User: A lone tryptophan sits amid the helices of the site I want to bind, on the exodeoxyribonuclease 7 small subunit of Corynebacterium kutscheri.

The target sequence: MTTPANKPTLTVFTPLEELSYEQARAELVEIVRILELGQMSLDESLHYWERGEELAKHCENYLAGATTRIETVLKTQDNSNDEVSLD

My starting minibinder, 82 residues long: MDELEELEEKKEELREKIMDIKDEIARLLKKLLEDKDDDDDDDEDEELAEELRKLIKKYLKFILELIELEEELLLLLKKKKD

Structure prediction before any mutation:
């Protein structure tokens, strides 16, 4: 109920290890929105840029792991090849 | 013709654009820091700063697009698993 949303520039970022995928993705979207408003210094833009790269890496790692896992399952599920993966 | 191949190609194209933008950002940052020493600043520094802000925004927008493509790939693979 008391969640004031008027929170402009801040340099305090939540540690990546505390963010879920959805939280990291949402923060990246918000950073892009903030940059689109165009009323921040170059120094602030560089800080958001660095954060954005960290968030992107976090998201990519999550997605790559999920994709690889599903690809492995599909490979073993294909009956025409029916090869066991690994012991 | 394969949907997976199309997504992978688009993903690779985005990565190249992202890398190009990152290189350009690095180049402009270096120029801004070196020109600061020469003291020829007013218009040029302001112009460089605005260009950098535009590039940073474009960079992150392409990254979001890349993430979206990877999400689409994951959804497609989940459908095949089903």
């Amino acid at each position: 109920m008391t969640t004031p949303a008027n929170k402009p520039t801040l340099t305090v970022f939540t540690p990546l290890e505390e963010l879920s995928y959805e939280q990291a993705r949402a923060e990246l979207v918000e950073i892009v929105r903030i940059l689109e408003l165009g009323q921040m210094s170059l120094d602030e833009s560089l800080h958001y840029w660095e954060r954005g790269e960290e968030l992107a890496k976090h998201c990519e790692n999550y997605l790559a792991g999920a994709t690889t896992r599903i690809e492995t399952v599909l490979k073993t599920q294909d009956n025409s090849n029916d090869e066991v993966s690994l012991d | 013709m394969d949907e997976l191949e199309e997504l992978e190609e688009k993903k690779e194209e985005l990565r190249e654009k992202i890398m190009d933008i990152k290189d350009e950002i690095a180049r402009l940052l270096k120029k801004l820091l070196e020109d600061k020493d020469d003291d020829d600043d007013d218009d040029e520094d302001e112009e460089l700063a605005e260009e950098l802000r535009k590039l940073i925004k474009k960079y992150l927008k392409f990254i979001l697009e890349l993430i979206e493509l990877e999400e689409e790939l994951l959804l497609l693979l989940k459908k095949k698993k089903d």

Model: All structures and outcomes here are computed, with no experimental measurement behind them. Each variant is built on and compared with the parent, meaning the best design so far.

User: Does L29I/R53A/E71I weaken or strengthen binding?

Model: It weakens predicted binding. The binder's Glu71, on its second helix, hydrogen-bonds to target Tyr21 and forms a salt bridge with Arg25. Isoleucine can do neither and keeps only the contact with target Leu63. That loss may outweigh Ile29's new contact with target Trp49, though the edits aren't separated.

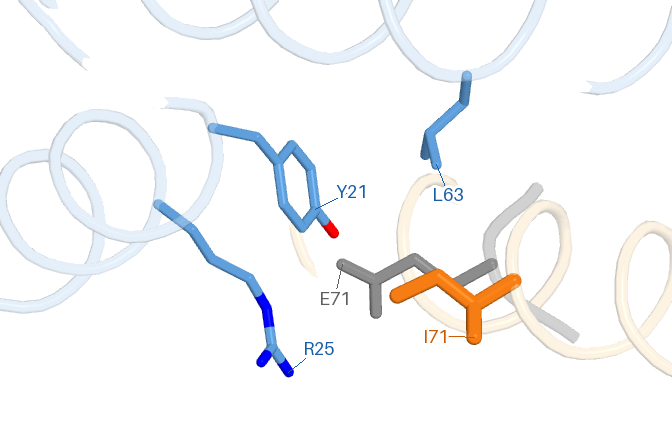
E71I beside target Tyr21, Arg25 and Leu63, with the old side chain gray, the new one orange and target residues blue. Dashes in these pictures mark polar contacts in a single prediction; the text follows the consensus of the predictions, so the two can differ.

User: Where does R53K/K61L land relative to the parent?

Model: On par, by prediction, so the parent stays. Where Arg53 only grazes the target, Lys53 hydrogen-bonds to its Met40 backbone and rests against Leu42 and Ser45. Leu61 gives up a salt bridge to target Glu36, so gain and loss may cancel.

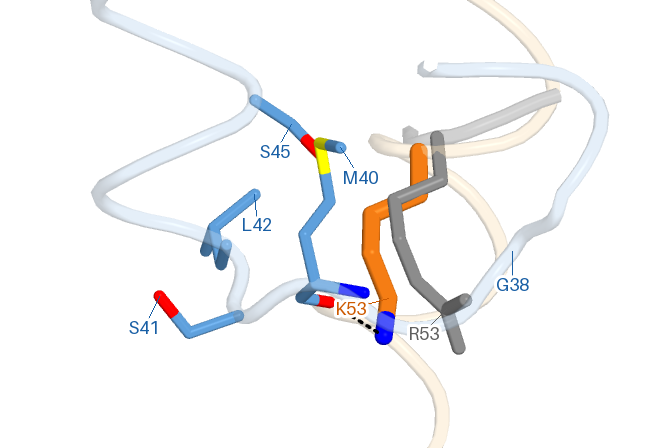
R53K near target Met40, Leu42 and Ser45.

User: With I25L/R53L/L60K, would the complex be more or less stable?

Model: Far less stable in the model. Lys60 hydrogen-bonds to the backbone of target Trp49, but brings a charge among Leu35, Trp49 and Gly52, where shedding water is probably costly. Binder position 25 also loses most of its contact with that tryptophan.

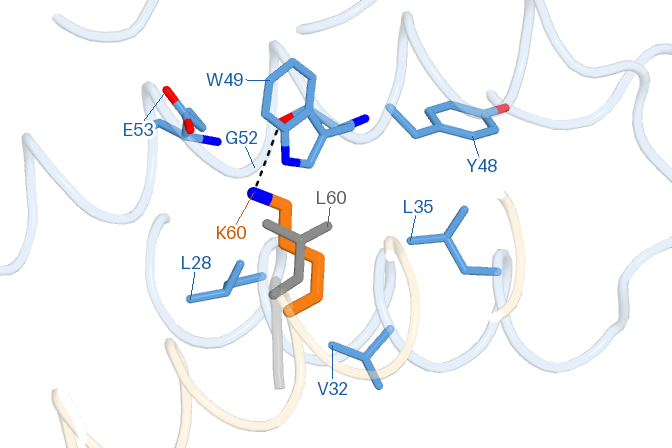
L60K among target Leu35, Trp49 and Gly52.

User: Does K61L/L64I/E71M weaken or strengthen binding?

Model: Neither; predicted binding is steady. Salt bridges to target Glu36 and Arg25 disappear, and Ile64 falls short of target Val32. Met71 lies against target Tyr21 and Leu63, so its flexible, nonpolar chain may partly compensate.

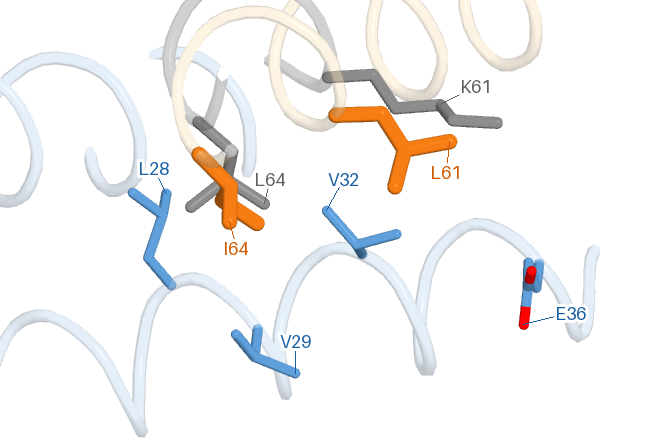
K61L/L64I beside target Leu28, Val29, Val32 and Glu36.

User: Where does R53K/I56N land?

Model: Above the parent in the predictions, and it becomes the new parent. Lys53 again reaches the target's Met40 backbone. Asn56 trades isoleucine's packing against target Ser45 and Leu46 for a hydrogen bond to Ser45, while still touching Trp49. Polar groups seem to suit this patch, though neither edit is tested alone.

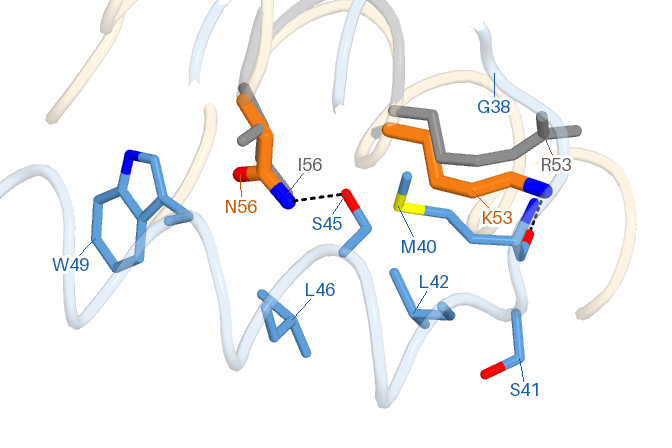
R53K/I56N near target Met40, Ser45 and Trp49.

User: Would L29F/E70L make the complex more or less stable?

Model: About equally stable, as modelled. Leu70 removes a negative charge near target Glu60 and meets Leu63, but Phe29 loses hold of target Leu46. Neither edit is kept.

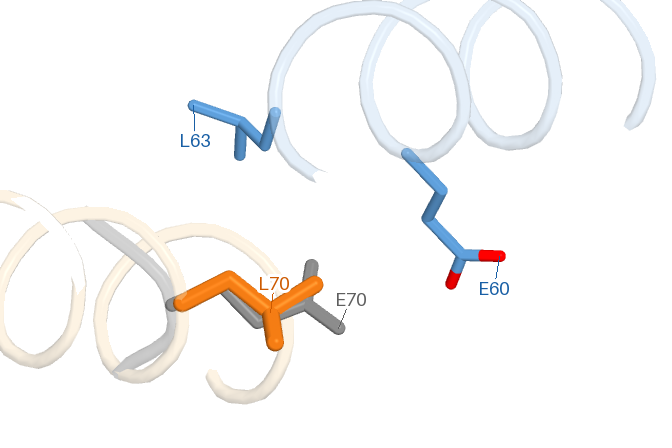
E70L beside target Glu60 and Leu63.

User: Does L52I/K61I/L74F weaken or strengthen binding?

Model: Neither, computationally. Ile52 still meets target Leu42, and Ile61 keeps target Val32 without the Glu36 salt bridge. Phe74's larger ring gains no partners, holding target Ala66 and Ile70 but dropping Thr67.

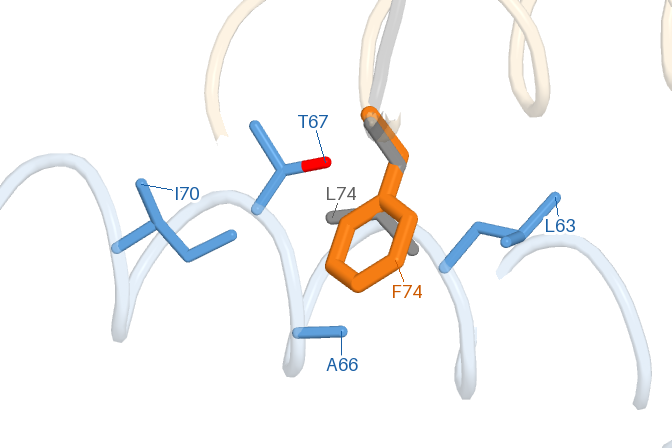
L74F near target Ala66, Thr67 and Ile70.

User: How does L52I/K80W compare with the parent?

Model: It is predicted to be level. Ile52 again preserves the contact with target Leu42. Trp80 only brushes target Leu74, which lysine lies against, suggesting that this contact matters little.

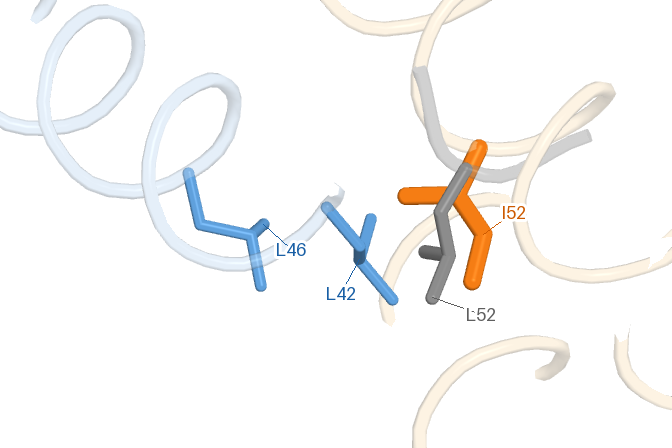
L52I beside target Leu42 and Leu46.

User: If K57I/L64W/I67L went in, would stability rise or fall?

Model: Predicted stability falls sharply. Binder Leu64 fits against target Leu28, Val29 and Val32, whereas tryptophan keeps only Val29, perhaps being too bulky. Leu67 adds target Glu60 and Leu63, and Ile57 retains lysine's partners. The blame could be shared.

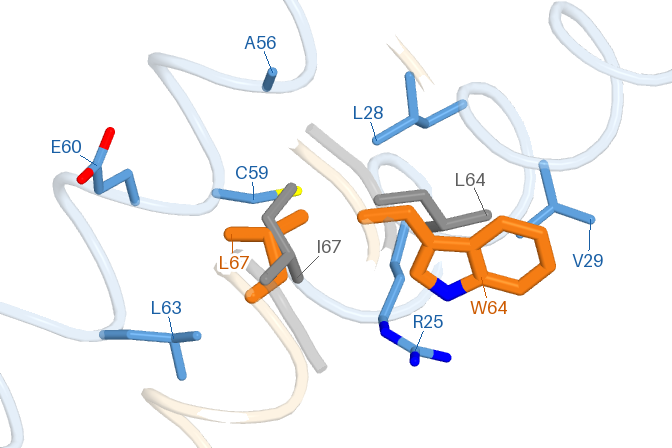
L64W/I67L among target Leu28, Val29, Cys59, Glu60 and Leu63.

User: Does K53M/K61Y/K78W weaken or strengthen binding?

Model: It weakens modelled binding. Met53 keeps lysine's packing but cannot donate its hydrogen bond to the target's Met40 backbone. Tyr61 loses target Glu36 and scarcely reaches Val32, while Trp78 stays on target Ile70. The two polar losses together may account for the drop.

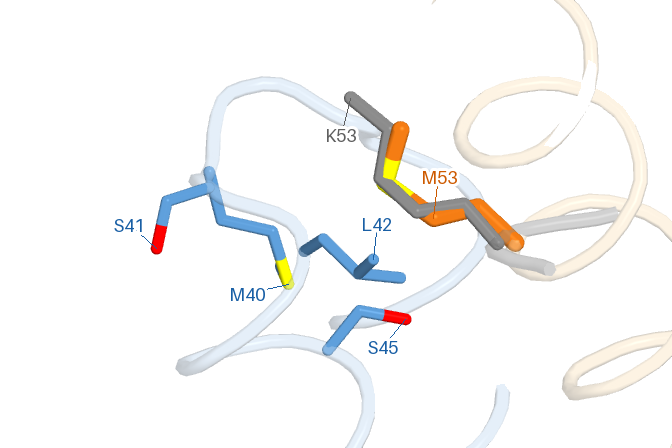
K53M near target Met40, Leu42 and Ser45.

User: Where does E8R/D40G/Y59D land?

Model: Above the parent, by prediction, so all three edits carry forward. Binder Tyr59 hydrogen-bonds to target Glu53; Asp59 bonds to target Trp49 instead, plausibly through the ring NH, despite sitting near Glu53's like charge. Arg8 just grazes target Glu71, and Gly40, in a binder loop, makes no lasting contact. The tryptophan bond is an appealing explanation, but it isn't isolated.

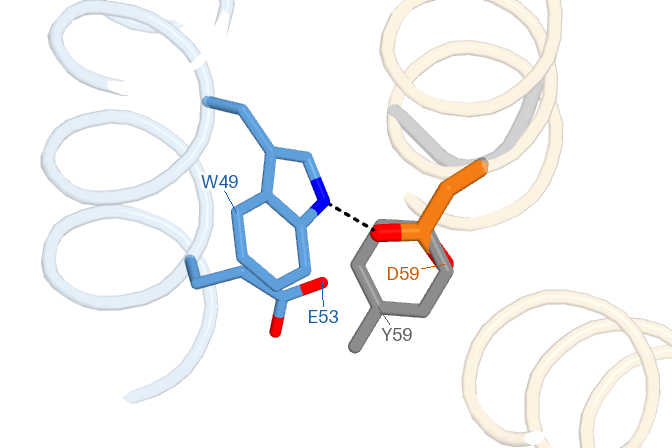
Y59D beside target Trp49 and Glu53.

User: Would L29F/I67L leave the complex more or less stable?

Model: Less stable, as computed. Phe29 keeps target Leu46, and Leu67 touches target Glu60 as well as Cys59. Since L29F appears in an earlier neutral variant, suspicion falls on leucine's different branching at 67, though the contacts offer no clear cause.

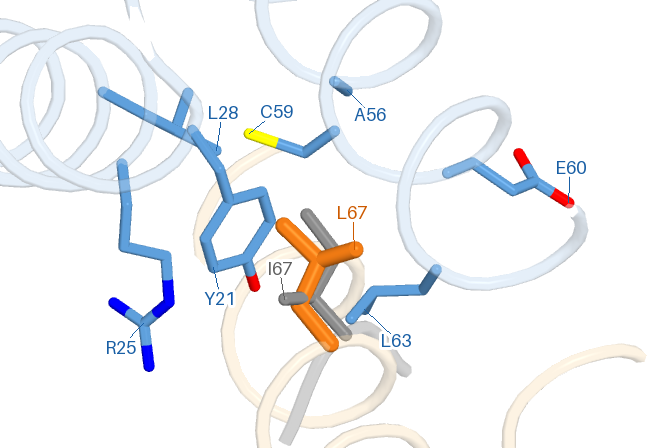
I67L near target Cys59 and Glu60.

User: Does D59A/I67F/E70Q weaken or strengthen binding?

Model: It greatly weakens predicted binding. Ala59 loses both the hydrogen bond and the packing with target Trp49. Phe67 spreads from target Cys59 onto Leu28, Ala56, Glu60 and Leu63, and Gln70 hydrogen-bonds to target Thr67. Those additions may reflect crowding, or simply fail to repay the loss.

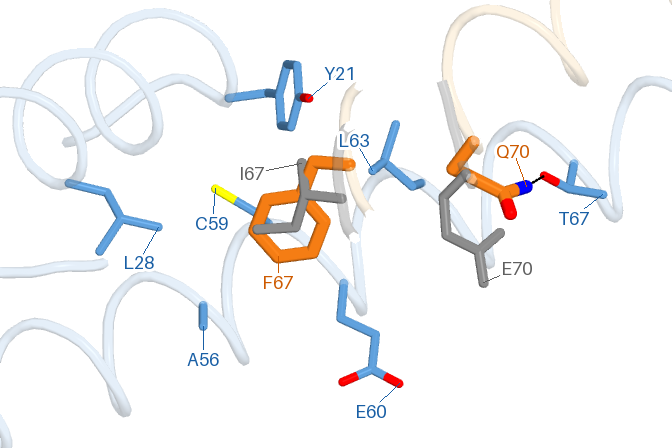
I67F/E70Q among target Leu28, Cys59, Leu63 and Thr67.

User: Where does A49E/K57I/E72K land?

Model: On par in the model. Glu49 still rests on target Leu42, Ile57 on target Leu35 and Glu36, and Lys72 has no steady partner. Binder Asn56 loses its bond to target Ser45, so that bond may be dispensable.

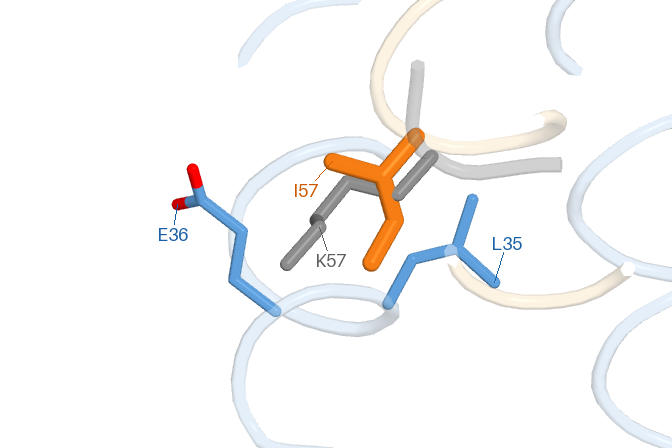
K57I beside target Leu35 and Glu36.

User: With L29F/K81A, is the complex more or less stable?

Model: Expected stability is about the same. Phe29 keeps target Leu46, while shortening binder Lys81 shifts its contact from target Val73 to Leu74. This end of the helix seems forgiving.

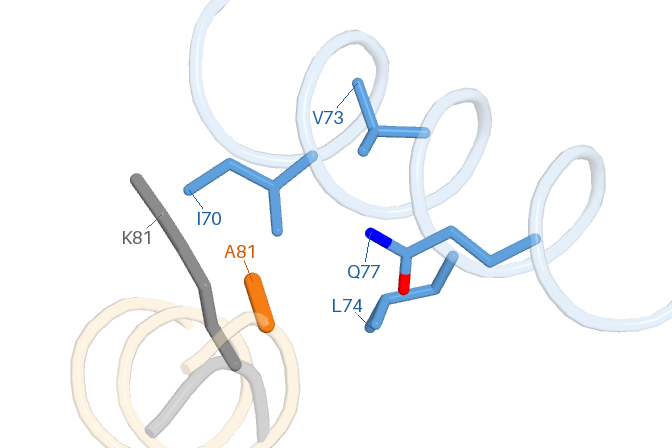
K81A near target Val73 and Leu74.

User: Does I25M/L60F/K78H weaken or strengthen binding?

Model: Computed binding is much weaker. Met25 and His78 keep their predecessors' partners, and Phe60 adds target Leu28. However, binder Asp59 loses its bond to target Trp49, and binder Lys61 leaves target Val32, suggesting that the ring displaces its neighbors.

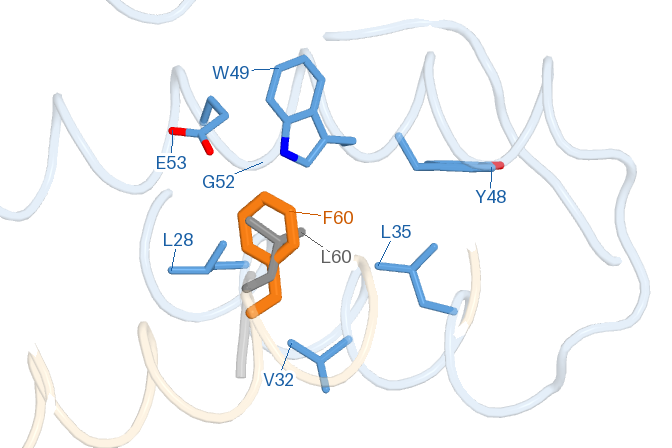
L60F among target Leu28, Leu35, Trp49 and Gly52.

User: Where does L29I/E71I stand against the parent?

Model: Below it, by prediction. Ile29 slips off target Leu46, and Ile71 again forfeits target Tyr21 and Arg25. The neutral variant with Met71 retains Tyr21, so that contact may matter, but these two isoleucine edits have only appeared together.

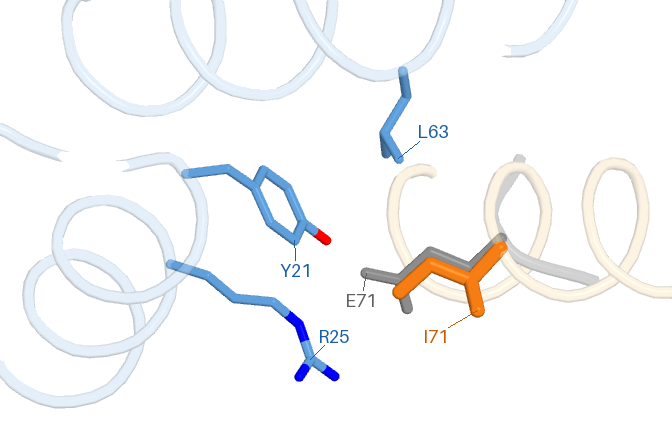
E71I beside target Tyr21, Arg25 and Leu63.

User: Would L60F/L64F/L77M make the complex more or less stable?

Model: Far less stable, as modelled. Phe60 and Met77 each touch more of the target, and Phe64 trades target Val32 for Arg25. Yet binder Lys53 loses its packing against target Leu42 and Ser45, and Lys61 leaves target Val32. The two rings may be wedging the helices apart.

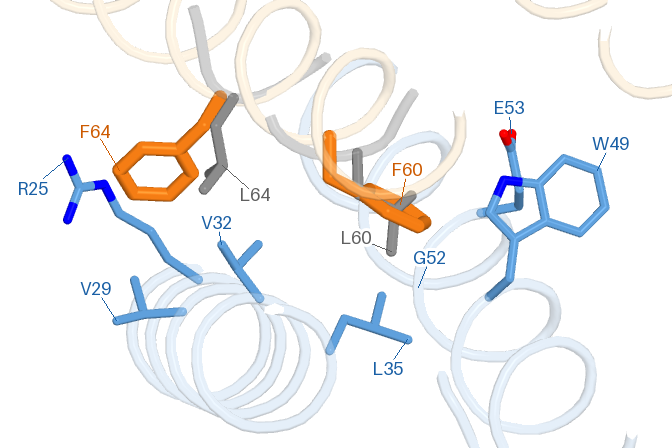
L60F/L64F near target Arg25, Val29, Val32 and Trp49.

User: Does D37E/K57I weaken or strengthen binding?

Model: Neither, in the predictions. Binder loop position 37 has no steady target contact either way. Ile57 keeps target Leu35 and Glu36, apparently standing in for lysine's hydrocarbon stem. Asn56's bond to target Ser45 again goes without evident cost.

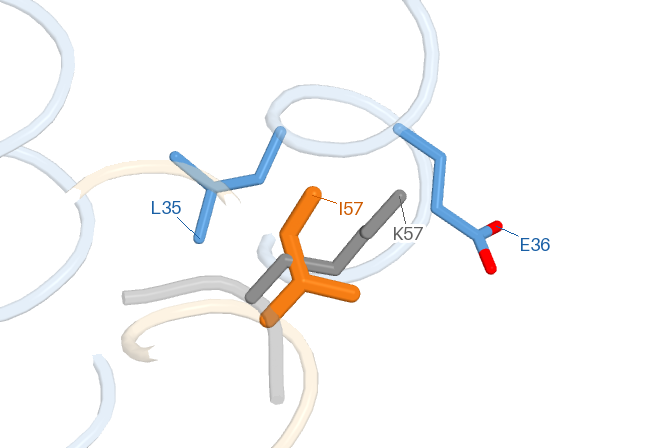
K57I against target Leu35 and Glu36.

User: Which design comes out best overall?

Model: The one carrying E8R/D40G/R53K/I56N/Y59D, which is predicted to improve on the start and has a confidently modelled interface.

Its sequence: MDELEELREKKEELREKIMDIKDEIARLLKKLLEDKDDDGDDDEDEELAEELKKLNKKDLKFILELIELEEELLLLLKKKKD

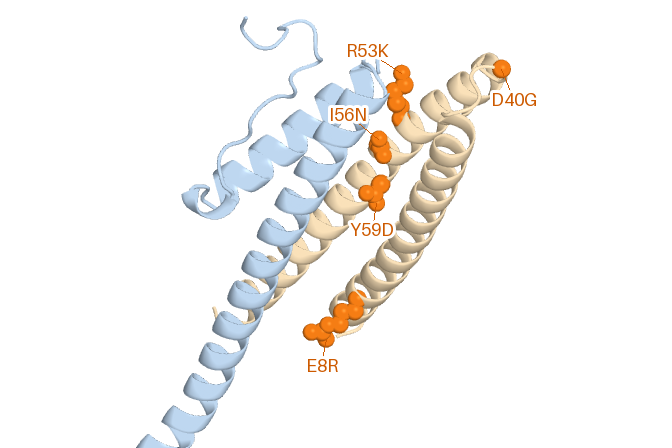
The whole final complex, with the target pale blue, the binder pale orange and side chains that differ from the start as orange spheres.

User: What does this target want from a binder?

Model: The predictions favor a helix with medium-sized aliphatic side chains at its center: Leu60 against target Leu35, Trp49 and Gly52, Leu64 against target Leu28, Val29 and Val32, and Ile67 against target Cys59. From the binder's other helix, Ile25 also covers the tryptophan.

Around that core they favor polar partners: Lys53 for the target's Met40 backbone, Asn56 near target Ser45, Asp59 for target Trp49, and Glu71 for target Tyr21 and Arg25. Because the edits come in groups, each one's share is inferred. Binder positions 49, 52, 57, 80 and 81 appear more tolerant.

The predictions argue against aromatic rings at binder positions 60, 64 and 67, lysine at 60, and probably leucine at 67 and isoleucine at 71. In this core, they favor a side chain that fits over a larger one that touches more of the target.